# Nanobody design against ribosomal protein bS20

The target was small ribosomal subunit protein bS20 from a Planctomycetota bacterium.

Target sequence: MANSLQAKKRIRQNEKSRLRNKGAKSEIKTLTKKFHSMVESQDKAGAESAFQELSSCLDKAAKNNLYHRNNIARQKSTIAGLLAGLNG

Starting nanobody, numbered sequentially along its chain: QVQLQESGGGLVQAGGSLRLSCAASGNISRFKSMGWYRQAPGKERELVAGILYRNIIDYADSVKGRFTISRDNAKNTVYLQMNSLKPEDTAVYYCAVAKGLILYFEEDLDYWGQGTQVTVSS

Predicted complex (target, then binder):
């Protein structure tokens, strides 16, 4: 019986973290689609703006251990390359 | 609906080669990115090789120079040629596709295969 309150607190904290992570992943998915749309339409200014938003969100995700930092670094490199390719 | 079926896995000695194939039941040309993930016991799935938007090809550092990803849209198939295999390459390998540009996060994938086991003995 001594552990039931600590167990309830851990359950609430785990659920709060799970919901925050779900929200962060959803935001990354949305910003990735926005960036993708700007690249497909050859809108360099829009792609640059979406790139900055997405990069910021990815940096926060790395800090919060939402995804492995290596995977985030690979994604950031790829989207930077796609943005640079719009110079035409 | 798209179904993906991997084949070509098996047991191979270190230094050997395998070629994985991923046959799709639907037209994979509508997907902007495709690739191979692997999952070793007790580890998270990782993107091993991907063909991304505008044919950008990305490899995990641990497989660069040894693995080659390719596709054949006429045969609706994605391939992974694996050379100079190491025991560390032992994992279940999954084919995956997405409509989006990028495959780095599992949540962005649209379809997965069932996986094929690759075991590399020393």
């Amino acid at each position: 019986m001594a552990n039931s309150l600590q167990a309830k607190k851990r359950i609430r904290q785990n659920e709060k973290s799970r919901l925050r992570n779900k929200g962060a992943k959803s935001e990354i998915k949305t910003l990735t689609k926005k960036f993708h749309s700007m690249v497909e339409s050859q809108d360099k200014a829009g792609a640059e703006s979406a790139f900055q938003e997405l990069s910021s969100c990815l940096d926060k995700a790395a800090k919060n251990n939402l995804y492995h930092r290596n995977n985030i670094a690979r994604q950031k490199s790829t989207i930077a390359g796609l943005l640079a390719g719009l110079n035409g | 609906q798209v179904q993906l079926q991997e084949s070509g896995g098996g047991l191979v000695q270190a230094g050997g080669s395998l070629r994985l194939s991923c046959a799709a039941s639907g037209n994979i040309s509508r997907f902007k990115s495709m690739g191979w993930y692997r999952q070793a016991p007790g580890k998270e799935r990782e993107l091993v090789a991907g063909i991304l938007y505008r044919n950008i090809i990305d490899y995990a550092d641990s497989v660069k120079g040894r693995f080659t990803i390719s596709r054949d849209n006429a045969k609706n198939t994605v391939y992974l040629q694996m050379n100079s295999l190491k025991p560390e390459d032992t994992a279940v390998y999954y084919c995956a596709v997405a409509k989006g540009l990028i495959l780095y996060f599992e949540e962005d994938l649209d379809y997965w295969g069932q996986g094929t086991q690759v075991t590399v003995s020393s």

All structures and binding effects described here were computed, not measured.

## Trial 1: I102L

The CDR3 swap I102L left the prediction essentially unchanged, and the starting design remained the running best. Leucine lay against target Q75 and T78 just as isoleucine had, consistent with their similar size and hydrophobicity.

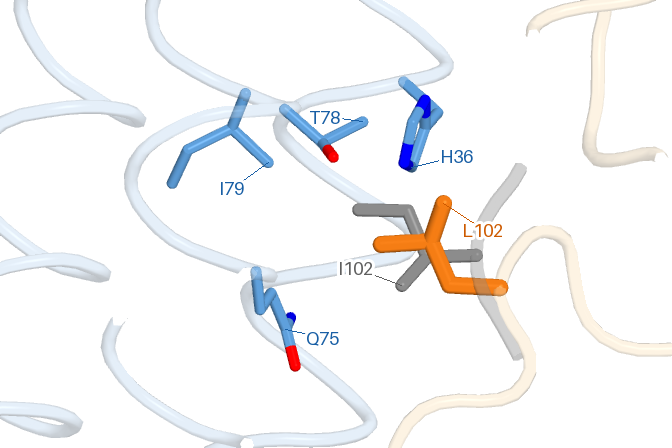
I102L near target H36, Q75, T78 and I79, with the old side chain gray, the new one orange and target residues blue. In every panel, a dashed line is a polar contact in that particular model; the discussion ignores those that don't recur across predictions.

## Trial 2: D58R

With D58R in CDR2, the nanobody was less likely to bind, by the model, and the swap was dropped. Binder D58 had formed a salt bridge with target R74, whereas the variant could not be placed reliably. Reversing the charge probably turned attraction into repulsion.

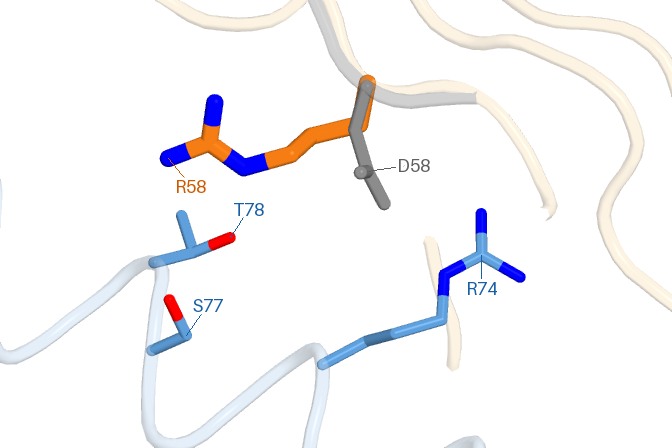
D58R laid onto the earlier design's pose, with target R74, S77 and T78.

## Trial 3: L52F and D108Y

L52F in CDR2 and D108Y in CDR3 together outperformed the start in silico and became the running best. Binder F52 kept the leucine's contact with target T78. D108 had only grazed target K29, but Y108 rested against target K25, I28 and K29 and hydrogen-bonded to Y67 and the K25 backbone.

Tyrosine suits such a patch, since its ring can cover the carbon stems of lysines while its hydroxyl finds polar partners. That may explain the gain, although neither swap was tested alone.

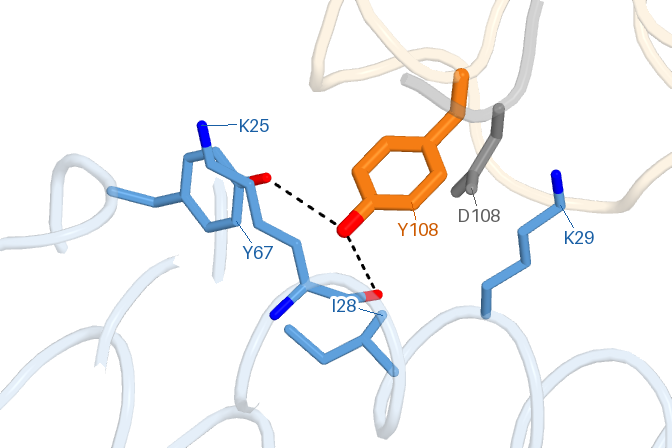
D108Y with target K25, I28, K29 and Y67.

## Trial 4: F105W and E107Q

The CDR3 pair F105W and E107Q was predicted to destabilize the complex and was discarded. Binder F105 had nestled among target Y67, N71, I72 and Q75, while E107 made a salt bridge with target K25 and a hydrogen bond to Y67. No dependable pose emerged for the variant. Tryptophan may have been too bulky, and glutamine lacks the charge for a salt bridge.

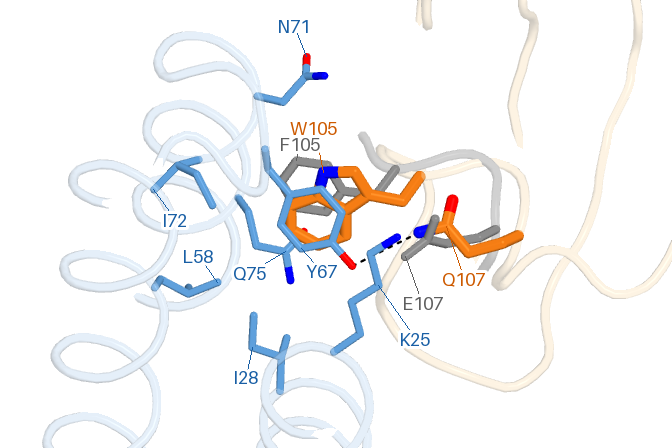
F105W and E107Q with target K25, I28, L58, Y67, N71, I72 and Q75.

## Trial 5: D58N and Y108R

Combining D58N with Y108R had a strongly negative predicted effect, so the running best stood. The binding geometry became uncertain. Asparagine removed the charge that paired with target R74, and arginine replaced a well-connected ring with a positive charge near target K25 and K29. Both swaps plausibly worked against this basic surface.

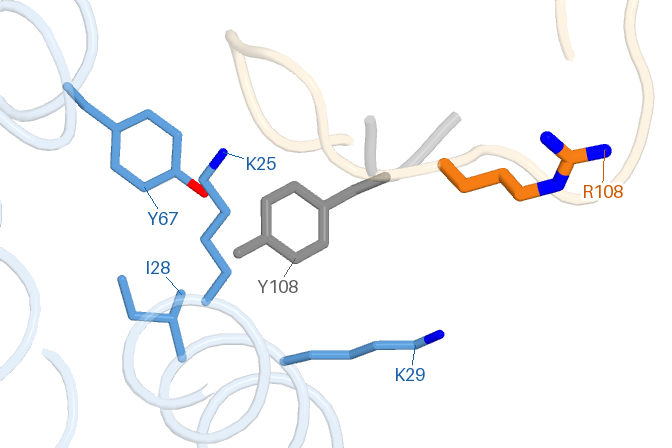
Y108R with target K25, I28, K29 and Y67.

## Trial 6: Y53E and L103R

Y53E in CDR2 with L103R in CDR3 came out behind in the prediction and was not kept. Binder Y53 had covered target H36, V39, E40 and L82, and L103 had shared a backbone hydrogen bond with target Q75. The model could not settle on a pose for the variant. Repulsion between the new glutamate and target E40 is one possible cause, though the arginine may also have contributed.

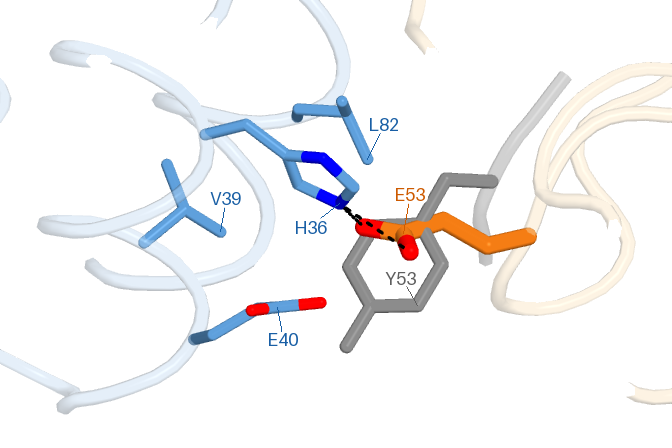
Y53E with target H36, V39, E40 and L82.

## Trial 7: Y53V, I102V and Y104W

A variant carrying Y53V, I102V and Y104W underperformed in silico and was set aside. Binder V53 retained only target L82 from the tyrosine's contacts. V102 lost target Q75 and hardly reached T32, while W104 met target R74, Q75 and T78 as Y104 had. The shorter side chain at 102 may have left a gap, but no single swap could be blamed.

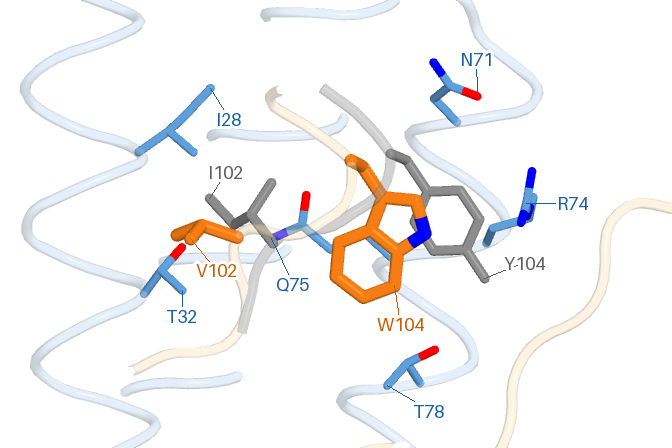
Y104W and I102V with target I28, T32, N71, R74, Q75 and T78.

## Trial 8: F52H, I56L and K99T

The predicted effect of F52H and I56L in CDR2, plus K99T in CDR3, was negative, and none was retained. Binder H52 still met target T78, though with a more polar ring. L56 held target G81 and L82 but lost T78, and T99 gave up the lysine's faint contact with target H36. Poorer hydrophobic cover around T78 may have been the cost.

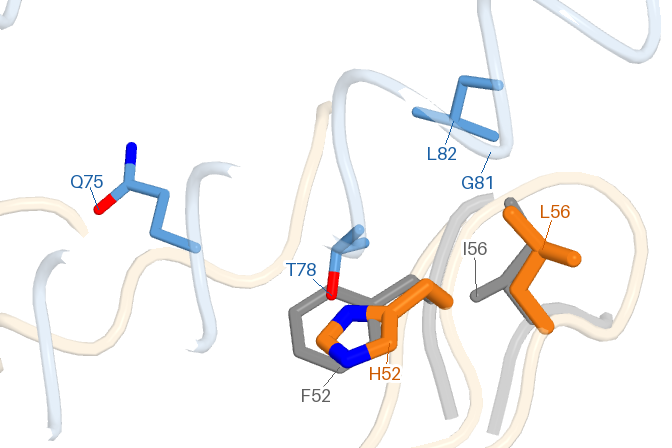
I56L and F52H with target Q75, T78, G81 and L82.

## Trial 9: Y53K and I56K

Y53K and I56K made binding less likely, by the model, leaving the running best in place. Both binder positions had touched target L82, with I56 also covering T78 and G81. The lysine variant had no trustworthy pose. Charged groups were probably a poor match for this largely nonpolar stretch of helix.

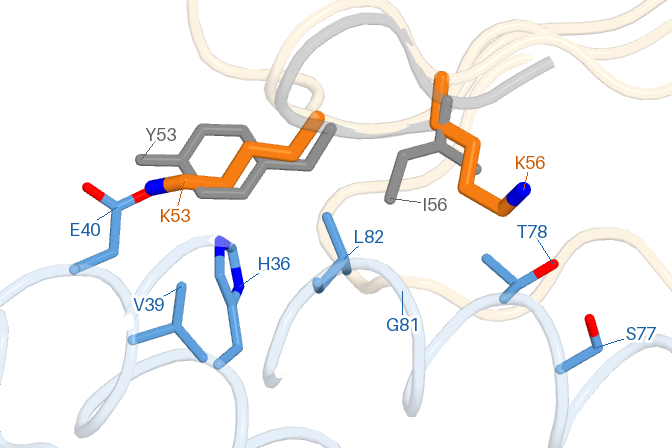
Y53K and I56K with target H36, V39, E40, S77, T78, G81 and L82.

## Trial 10: F52S and I102Y

F52S with I102Y fell behind the running best in the prediction and went no further. Binder S52 kept only a marginal contact with target T78. Y102 held target T32 and traded Q75 for K29, hydrogen-bonding to its backbone. Meanwhile binder K32 and L101 lost contact with target H36. The new bond apparently did not make up for the lost packing.

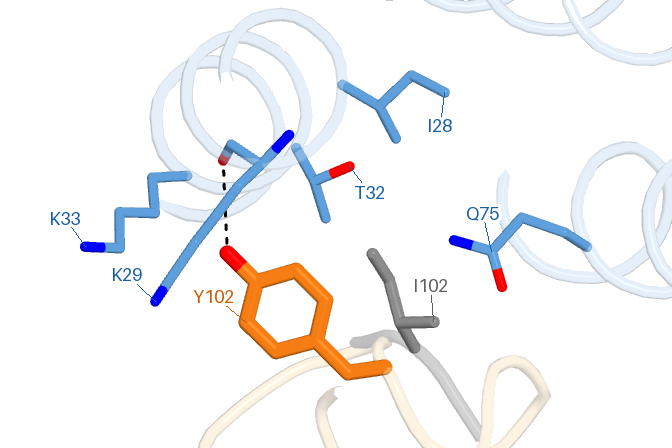
I102Y with target I28, K29, T32, K33 and Q75.

## Trial 11: I56F, F105T and E107P

Together, I56F, F105T and E107P were predicted to destabilize the complex severely and were rejected. The variant could not be positioned with confidence. Threonine removed the ring that lay between target Y67 and Q75, proline removed the charge facing target K25 and may have distorted CDR3, and phenylalanine added bulk near target G81. Their separate effects could not be resolved.

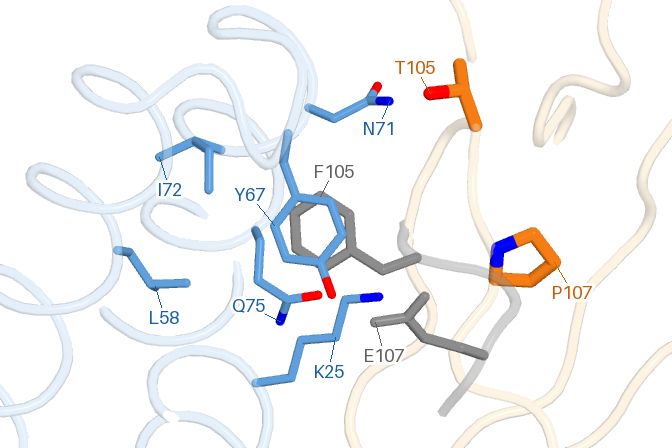
F105T and E107P laid onto the earlier design's pose, with target K25, L58, Y67, N71, I72 and Q75.

## Trial 12: Y53S

Y53S came out ahead in the prediction and joined the running best. Serine gave up the tyrosine's contacts with target V39 and E40, stayed against L82 and formed a hydrogen bond to H36. A large ring was evidently unnecessary here. A small, neutral, polar residue may fit more comfortably, although the glutamate, valine and lysine alternatives had been tried only alongside other swaps.

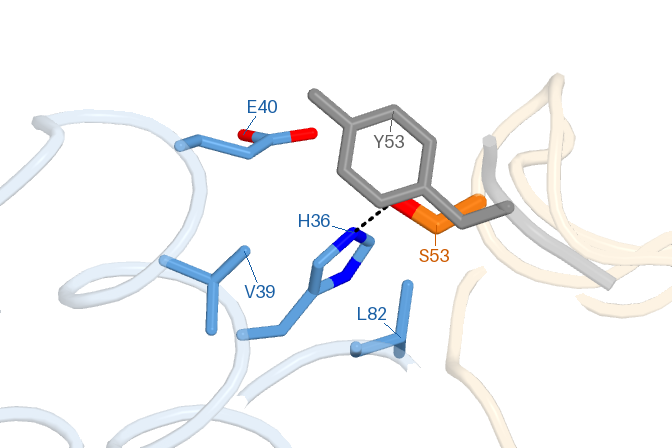
Y53S with target H36, V39, E40 and L82.

## Trial 13: F31I

The CDR1 swap F31I underperformed in silico, so F31 stayed. Neither side chain touched the target consistently, and the contacts do not explain the result.

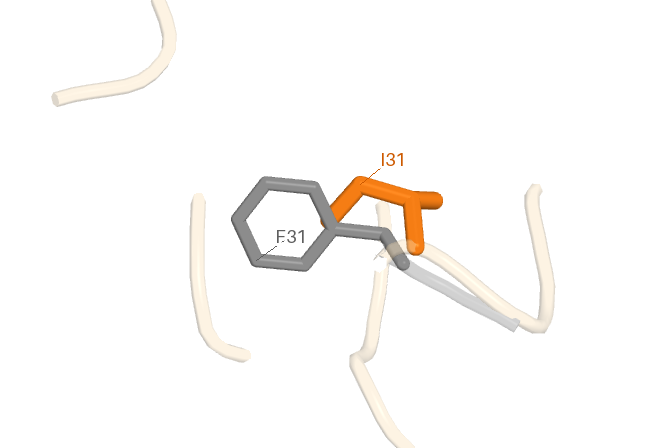
F31I, with no target residue close enough to be drawn.

## Trial 14: M34V, G100N and I102L

M34V in CDR1, with G100N and I102L in CDR3, had a strongly positive predicted effect and gave a new running best. Binder L102 kept target T32 and exchanged Q75 for the hydrophobic I28, while framework E44 gained a hydrogen bond to target H68.

Binder positions 34 and 100 had no lasting target contact before or after, but may have altered loop shape. I102L alone had been neutral in the starting design, so the gain cannot simply be assigned to it.

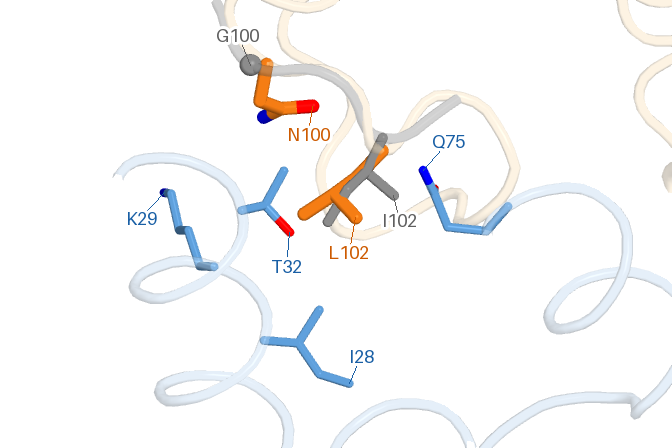
I102L and G100N with target I28, K29, T32 and Q75.

## Trial 15: I56V, D58N and L102I

With I56V, D58N and L102I, the design was less likely to bind, by the model, and the swaps were abandoned. Binder V56 lost target T78, and I102 lost target I28. N58 exchanged the salt bridge with target R74 for a hydrogen bond to T78, probably a weaker interaction. Hydrogen bonds from binder E44, L47 and Y104 also disappeared, suggesting a broader loosening.

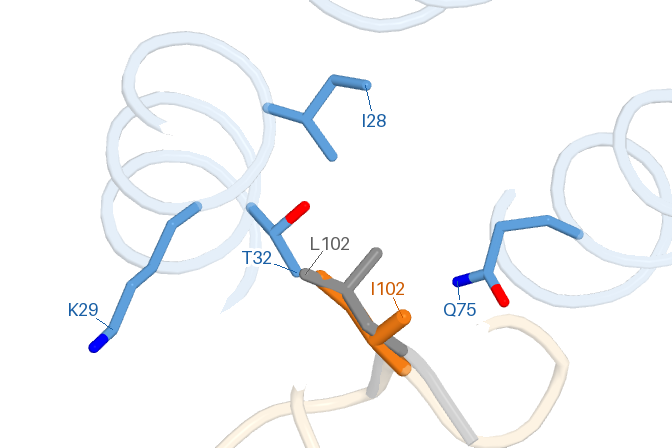
L102I with target I28, K29, T32 and Q75.

## Trial 16: K32V and F52Y

K32V in CDR1 with F52Y came out behind in the prediction, and the running best was unchanged. Binder V32 still touched target H36 but could not keep the lysine's salt bridge with target E40. Y52 met target T78 as phenylalanine had. The lost charge pair is the more obvious explanation, though the added hydroxyl was not tested separately.

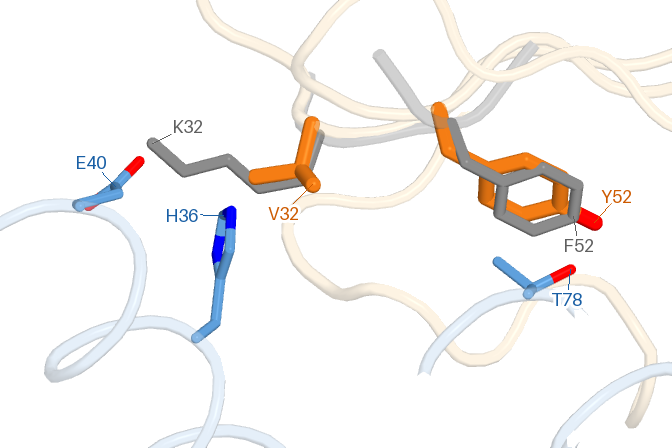
K32V and F52Y with target H36, E40 and T78.

## Final design

The best design overall came from trial 14 and carried M34V, L52F, Y53S, G100N, I102L and D108Y. It far outperformed the start in silico, with a confidently predicted interface.

Final sequence: QVQLQESGGGLVQAGGSLRLSCAASGNISRFKSVGWYRQAPGKERELVAGIFSRNIIDYADSVKGRFTISRDNAKNTVYLQMNSLKPEDTAVYYCAVAKNLLLYFEEYLDYWGQGTQVTVSS

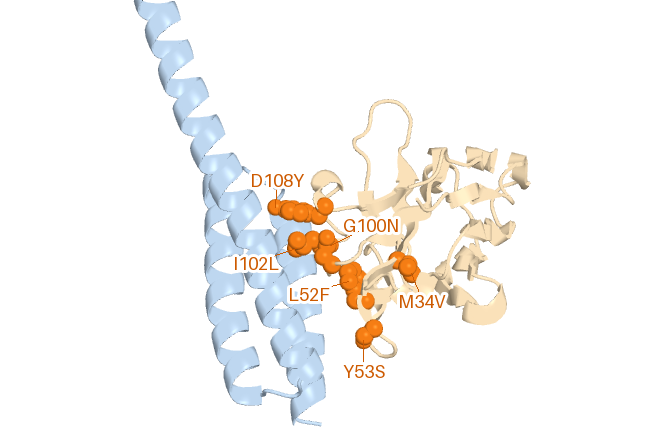
The final complex, with the target pale blue, the binder pale orange and side chains that differ from the start as orange spheres.

## What the target wants from a binder

The predictions favor complementary charges: binder D58 against target R74, E107 against target K25, and K32 against target E40. Every variant that neutralized or reversed one of these fell behind, though only D58R was tested alone.

They also favor close hydrophobic and aromatic packing. In CDR3, L101 covered target H36 and L82, L102 met target I28 and T32, Y104 lay along target R74 and Q75, and F105 sat among target Y67, N71, I72 and Q75. Y108 combined packing and hydrogen bonding around target K25, K29 and Y67. In CDR2, F52 and I56 covered the helix around target T78, and serine was preferred to tyrosine at 53.

The predictions argue against positive charge facing the target's lysines and R74, and against charged residues beside target L82. Resizing binder F105 or shrinking positions 52, 56 and 102 also looked unfavorable, though only in combined swaps. Residues without target contacts should not be assumed free to change, as binder F31 showed.